Researcher: The target is the autoproteolytic subunit of translesion error-prone DNA polymerase V from Alphaproteobacteria, possibly just one domain of it: MLDSISYIGPIHSGLALSLPLAPSKVHCGFPSAAEDWLEDKLDLNQKLIKSPSSTFLFRVEGESMTGVGINDGDLLIVDRSIMPKHGKVVVAMVGGDMTVKRLNLKSNPPQLDPANPHFKSITEEFTVWGVVTSSITEL

The starting binder is a nanobody: EVQLVESGGGLVQAGGSLGLSCSASGLSFSRSLFGWYRQAPGKQREFVARISNVGFARYADTVKGRFTISRDNAKNTVYLQMNSLKPEDTAVYYCSSIYDGGQEYWGQGTLVTVSS

Co-folded model of the target and the binder:
Amino acid sequence: MLDSISYIGPIHSGLALSLPLAPSKVHCGFPSAAEDWLEDKLDLNQKLIKSPSSTFLFRVEGESMTGVGINDGDLLIVDRSIMPKHGKVVVAMVGGDMTVKRLNLKSNPPQLDPANPHFKSITEEFTVWGVVTSSITEL
Amino acid sequence: EVQLVESGGGLVQAGGSLGLSCSASGLSFSRSLFGWYRQAPGKQREFVARISNVGFARYADTVKGRFTISRDNAKNTVYLQMNSLKPEDTAVYYCSSIYDGGQEYWGQGTLVTVSS
Repeated sequence: MLDSISYIGPIHSGLALSLPLAPSKVHCGFPSAAEDWLEDKLDLNQKLIKSPSSTFLFRVEGESMTGVGINDGDLLIVDRSIMPKHGKVVVAMVGGDMTVKRLNLKSNPPQLDPANPHFKSITEEFTVWGVVTSSITEL
Repeated sequence: EVQLVESGGGLVQAGGSLGLSCSASGLSFSRSLFGWYRQAPGKQREFVARISNVGFARYADTVKGRFTISRDNAKNTVYLQMNSLKPEDTAVYYCSSIYDGGQEYWGQGTLVTVSS
């Protein structure tokens, strides 16, 4: 267990911030009617945070989940109201430490699997703290 | 108010089987770790089994292979199936929970007597 996550805190709401969402036809690389994409708006907090009172932020410290696009330094949005199911990416407690892994309920006993072949599965006792719904990578 | 209510205790002959249940109310069942402990007359309470919120079970060495802990989140109920019972298993069995804040809760216990 050579990686970890750092708890940041609960989700804190500020003023709503709706940003333009580009329409899908902009994927062609040439705007044909620039105002088409200005008709849709998105508030990232509303998009990504379904249950604010049960949602928390963590910082990733390690590389065990790079195979699912979770990189060192990323933010994780973690929702404690979601029932953990097989295959979900979860924050789990193992021996007093918190980690992010994929939940494997098809093994007996259950285990925690990395998404990186250089890391080993965790077969020690664990509890699931919450389900990861999003990760945010700053470039 | 949190309540843990055990049931299923009784008298059983050695080699027999008995199933215990623990109904939980007043807490978030899906966030709680549950366990069974037992206390024989004149002895300290000892760990028997526990089960995490995703079904990871752990057992005391003295019961491993004979006892099975399980949980049903839909019924807010924890179970202890006890097989191949021995007179040494005679005790009051307690259901316990650790809620997501470290708060511990205990039931009143159910007596299991294993006769030779």

Where does it sit?

Modeller: It lies against the target's E124 to W129 stretch, which runs from a loop into a strand, and reaches loop residues R80, P84, P109 and P110. The nanobody's CDR2 supplies most of the contacts, while CDR1 and CDR3 approach R80. Numbering is sequential along each chain, with no antibody scheme. All structures and outcomes here are computer predictions, with no binding measurements behind them.

Researcher: The binder's D100, in CDR3, forms a salt bridge with the target's R80. What does D100W do?

Modeller: The variant ranks worse than the start, and its position on the target is uncertain. Tryptophan is bulky and neutral, so the lost charge pair is a likely cause.

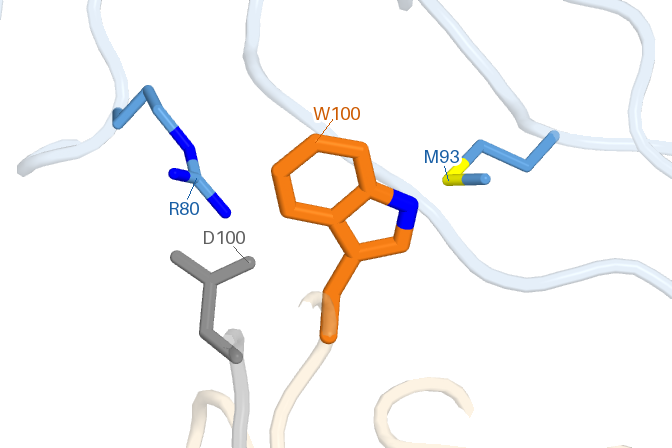
D100W laid onto the earlier design's pose near R80 and M93, with the old side chain gray, the new one orange and target residues blue. The close-ups each come from a single predicted structure, whose polar contacts are dashed; some don't hold up in repeat predictions, and the text doesn't count them.

Researcher: In CDR1, L33 only grazes the target's T127. What about L33T?

Modeller: It ranks better and becomes the running best. Threonine grazes T127 just as leucine does, so the contacts don't explain the gain.

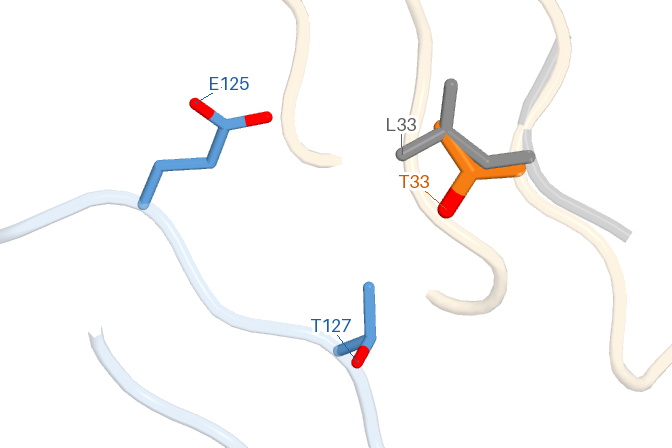
L33T, with the target's E125 and T127.

Researcher: With T33 in place, D100 still pairs with R80. How does D100W fare here?

Modeller: Far worse than the running best, with no reliable placement of the binder. The substitution at 33 does not seem to make the salt bridge dispensable.

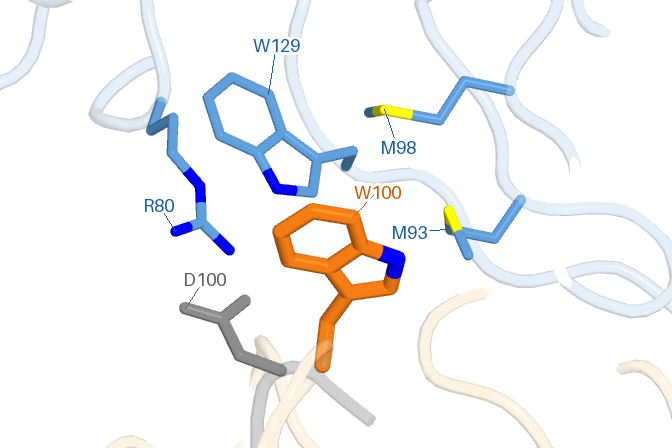
D100W, with the target's R80, M93, M98 and W129.

Researcher: R31 in CDR1 puts a positive charge near the target's R80, which is also positive. And R31L?

Modeller: The ranking is about the same, so R31 stays. Leucine brushes R80 and W129. Removing the like charge apparently achieves little when the replacement makes so little contact.

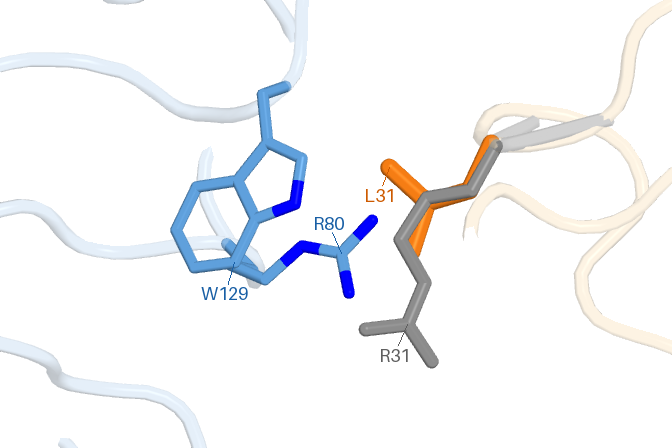
R31L, with the target's R80 and W129.

Researcher: N53 in CDR2 rests against the target's T127 and V128 and hydrogen-bonds to the V128 backbone. What happens with N53S?

Modeller: That variant ranks far worse, and no dependable pose emerges. Serine can form hydrogen bonds too, but it is shorter and may not reach the strand as the asparagine amide does.

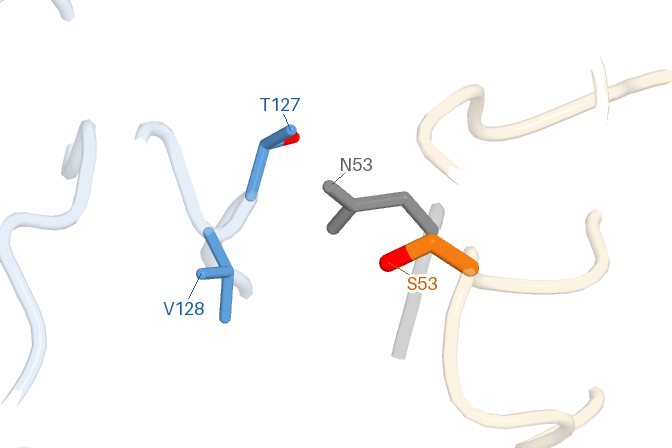
N53S, with the target's T127 and V128.

Researcher: R50, also in CDR2, makes a salt bridge with the target's E125. What of R50G?

Modeller: It ranks far worse, leaving the binding arrangement unresolved. Glycine offers the glutamate no partner, and its flexibility might also loosen the base of CDR2.

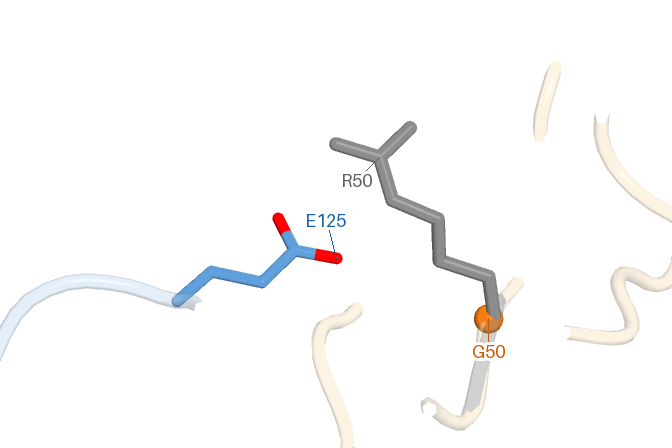
R50G laid onto the earlier design's pose, with the target's E125.

Researcher: The ring of the binder's F56 lies against P109, P110 and T123 through F126 on the target. How does F56L compare?

Modeller: Far worse, and the model cannot place it with confidence. Leucine is still hydrophobic, but a flat aromatic face suits proline rings, and a smaller, branched side chain probably cannot span this patch.

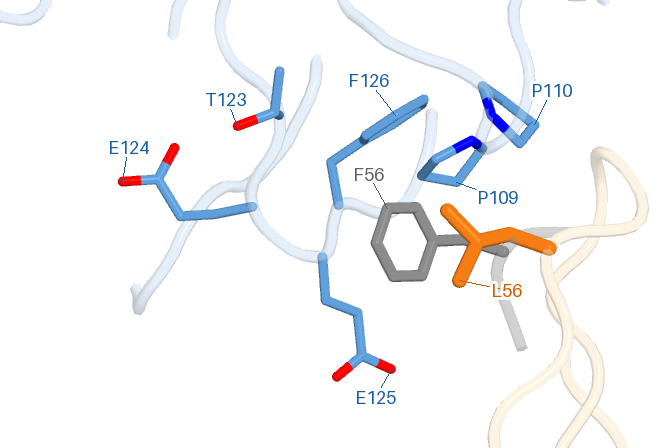
F56L, with the target's P109, P110 and T123 through F126.

Researcher: Nearby, the binder's V54 nestles among the target's P84, F126 and V128. What does V54F give?

Modeller: A variant that ranks far worse, with no trustworthy pose. My inference is that this hydrophobic hollow has room for valine but is crowded by a phenyl ring.

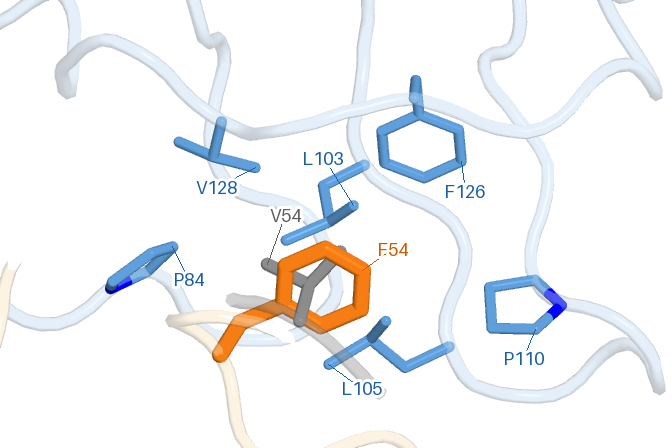
V54F, with the target's P84, L103, L105, P110, F126 and V128.

Researcher: S52 in CDR2 hydrogen-bonds to the backbone of the target's F126. And S52T?

Modeller: This ranks better, so T52 joins T33 in the running best. Threonine keeps the hydrogen bond and also presses against E125, F126 and T127. Its added methyl group plausibly fills spare space while the hydroxyl keeps its job. Elsewhere, the binder's R31 gains a hydrogen bond to the R80 backbone.

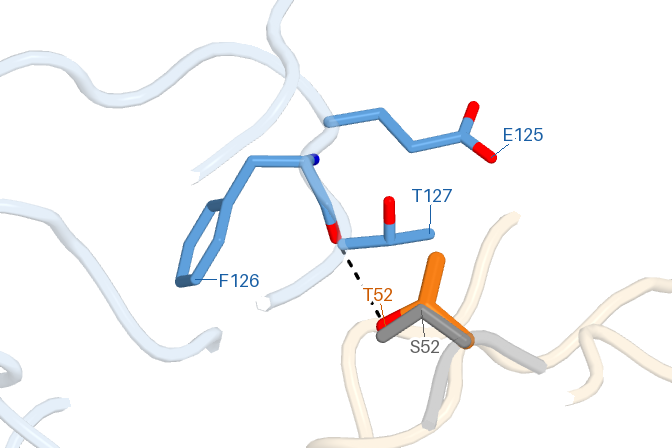
S52T, with the target's E125, F126 and T127.

Researcher: On this background, D100 keeps its salt bridge to R80. Where does D100W land?

Modeller: It ranks far worse. The tryptophan does lie against R80, but that contact seems a poor exchange for an opposite charge.

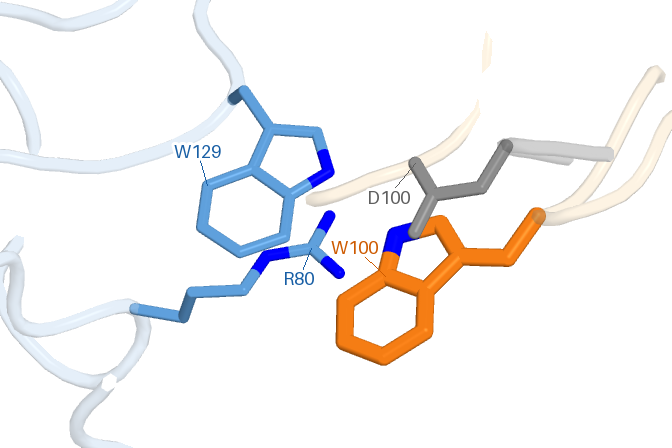
D100W, with the target's R80 and W129.

Researcher: G55 in CDR2 just brushes the target's P110, and D100 pairs with R80. What about G55A/D100W?

Modeller: The pair ranks worse, and neither substitution is kept. A55 also just brushes P110, while W100 settles against the target's M93, M98 and W129 without the salt bridge. The drop is smaller than for D100W alone, hinting that alanine softens it, though the contact at 55 doesn't show how.

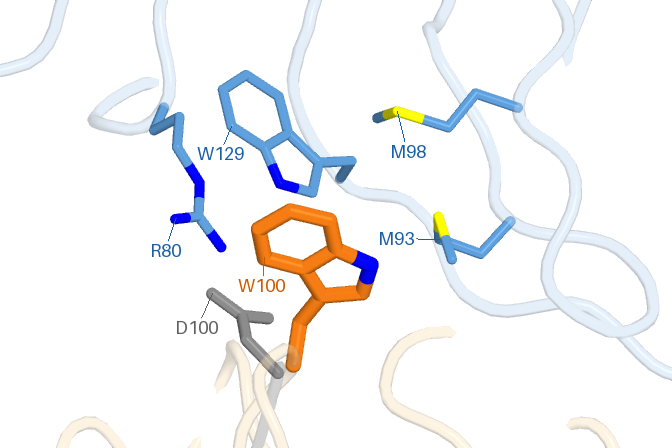
D100W, with the target's R80, M93, M98 and W129.

Researcher: What if the same aspartate, R80's partner, is replaced through D100T?

Modeller: The result ranks worse. Threonine makes only glancing contact with R80, M93, T127 and W129. Since a small neutral residue also loses ground, the missing charge explains this position better than bulk alone.

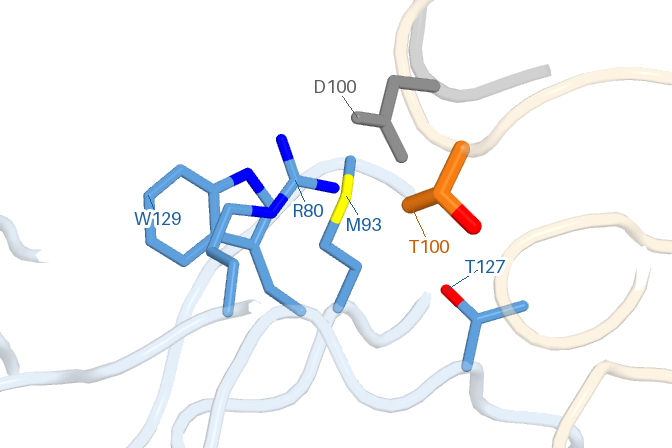
D100T, with the target's R80, M93, T127 and W129.

Researcher: The binder's R31 now leans on R80 and hydrogen-bonds to its backbone, despite their like charges. How does R31H do?

Modeller: It ranks better and is carried forward. Histidine keeps the packing and the backbone bond, and adds a hydrogen bond to the R80 side chain. Being mostly neutral, it probably eases repulsion while making polar contacts that leucine cannot. Elsewhere, the binder's R58 now packs against E125, and V54 loses its packing with P84.

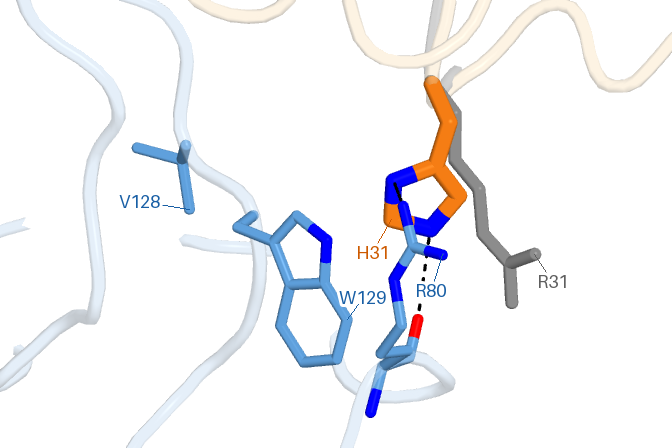
R31H, with the target's R80, V128 and W129.

Researcher: With H31 beside R80, and D100 still forming its salt bridge there, what does D100W do?

Modeller: The variant ranks far worse. Tryptophan contacts M93, M98 and W129, but this hydrophobic surface appears not to repay the lost charge pair, even with histidine bonded to R80 in the parent design.

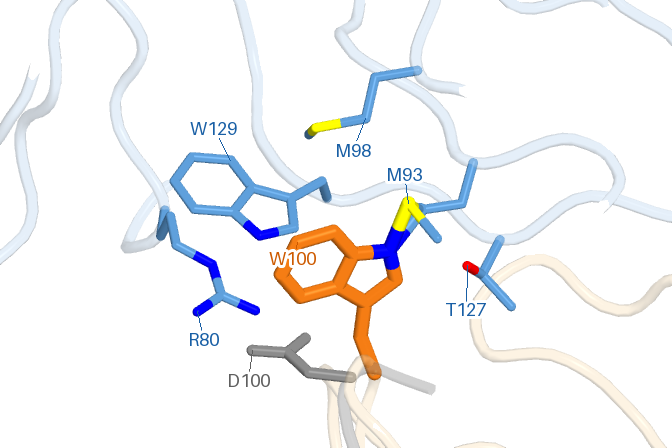
D100W, with the target's R80, M93, M98, T127 and W129.

Researcher: G55 lightly touches the target's P110, and R58 in CDR2 both packs against E125 and forms a salt bridge with it. What about G55A/R58K?

Modeller: Together they rank better and give the new running best. A55 remains in light contact with P110, K58 lies against E125 without the salt bridge, and V54 regains its packing with P84. Alanine may steady the loop while R50 still satisfies E125, but neither substitution appears alone, so the credit cannot be assigned.

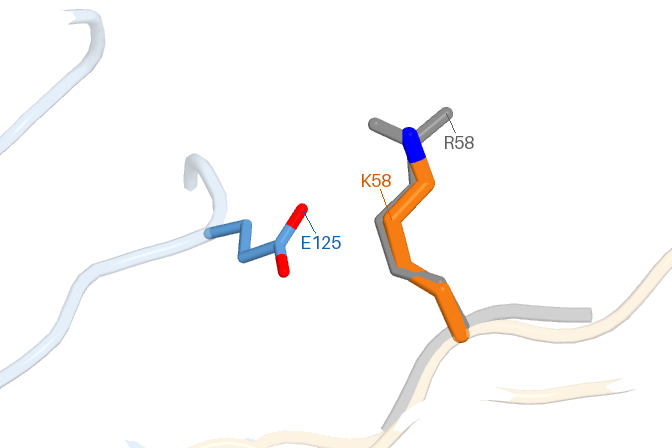
R58K, with the target's E125.

Researcher: Which design is best overall?

Modeller: The one carrying R31H/L33T/S52T/G55A/R58K, which ranks far better than the start and has a confidently predicted interface: EVQLVESGGGLVQAGGSLGLSCSASGLSFSHSTFGWYRQAPGKQREFVARITNVAFAKYADTVKGRFTISRDNAKNTVYLQMNSLKPEDTAVYYCSSIYDGGQEYWGQGTLVTVSS

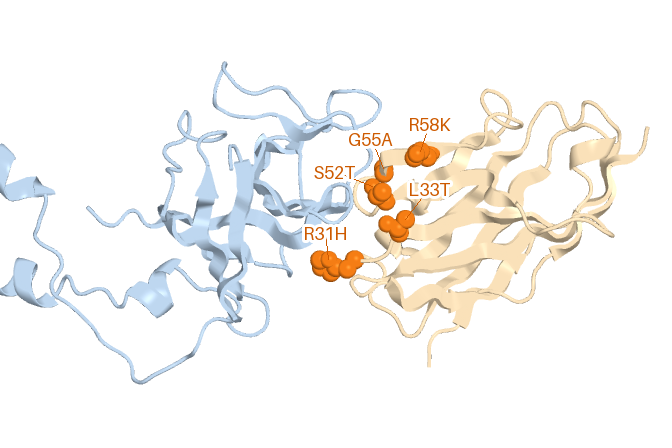
The whole final complex, with the target pale blue, the binder pale orange and the side chains that differ from the start as orange spheres.

Researcher: So what does this target want from a binder?

Modeller: The predictions favor a CDR2 fitted closely to the target's E124 to V128 stretch. Threonine at 52 and asparagine at 53 bond to the backbone of F126 and V128. A compact valine at 54 sits among P84, L103, F126 and V128, and an aromatic ring at 56 covers P109 and P110.

They also favor opposite charges on either side, the binder's R50 for E125 and D100 for R80, with histidine at 31 hydrogen-bonding to R80. Threonine at 33 helps for unclear reasons, and A55 with K58 is supported as a pair.

The changes to avoid, on these predictions, are shortening 53, enlarging 54, removing the ring at 56, and stripping the charge from 50 or 100, even in return for extra hydrophobic contact at 100.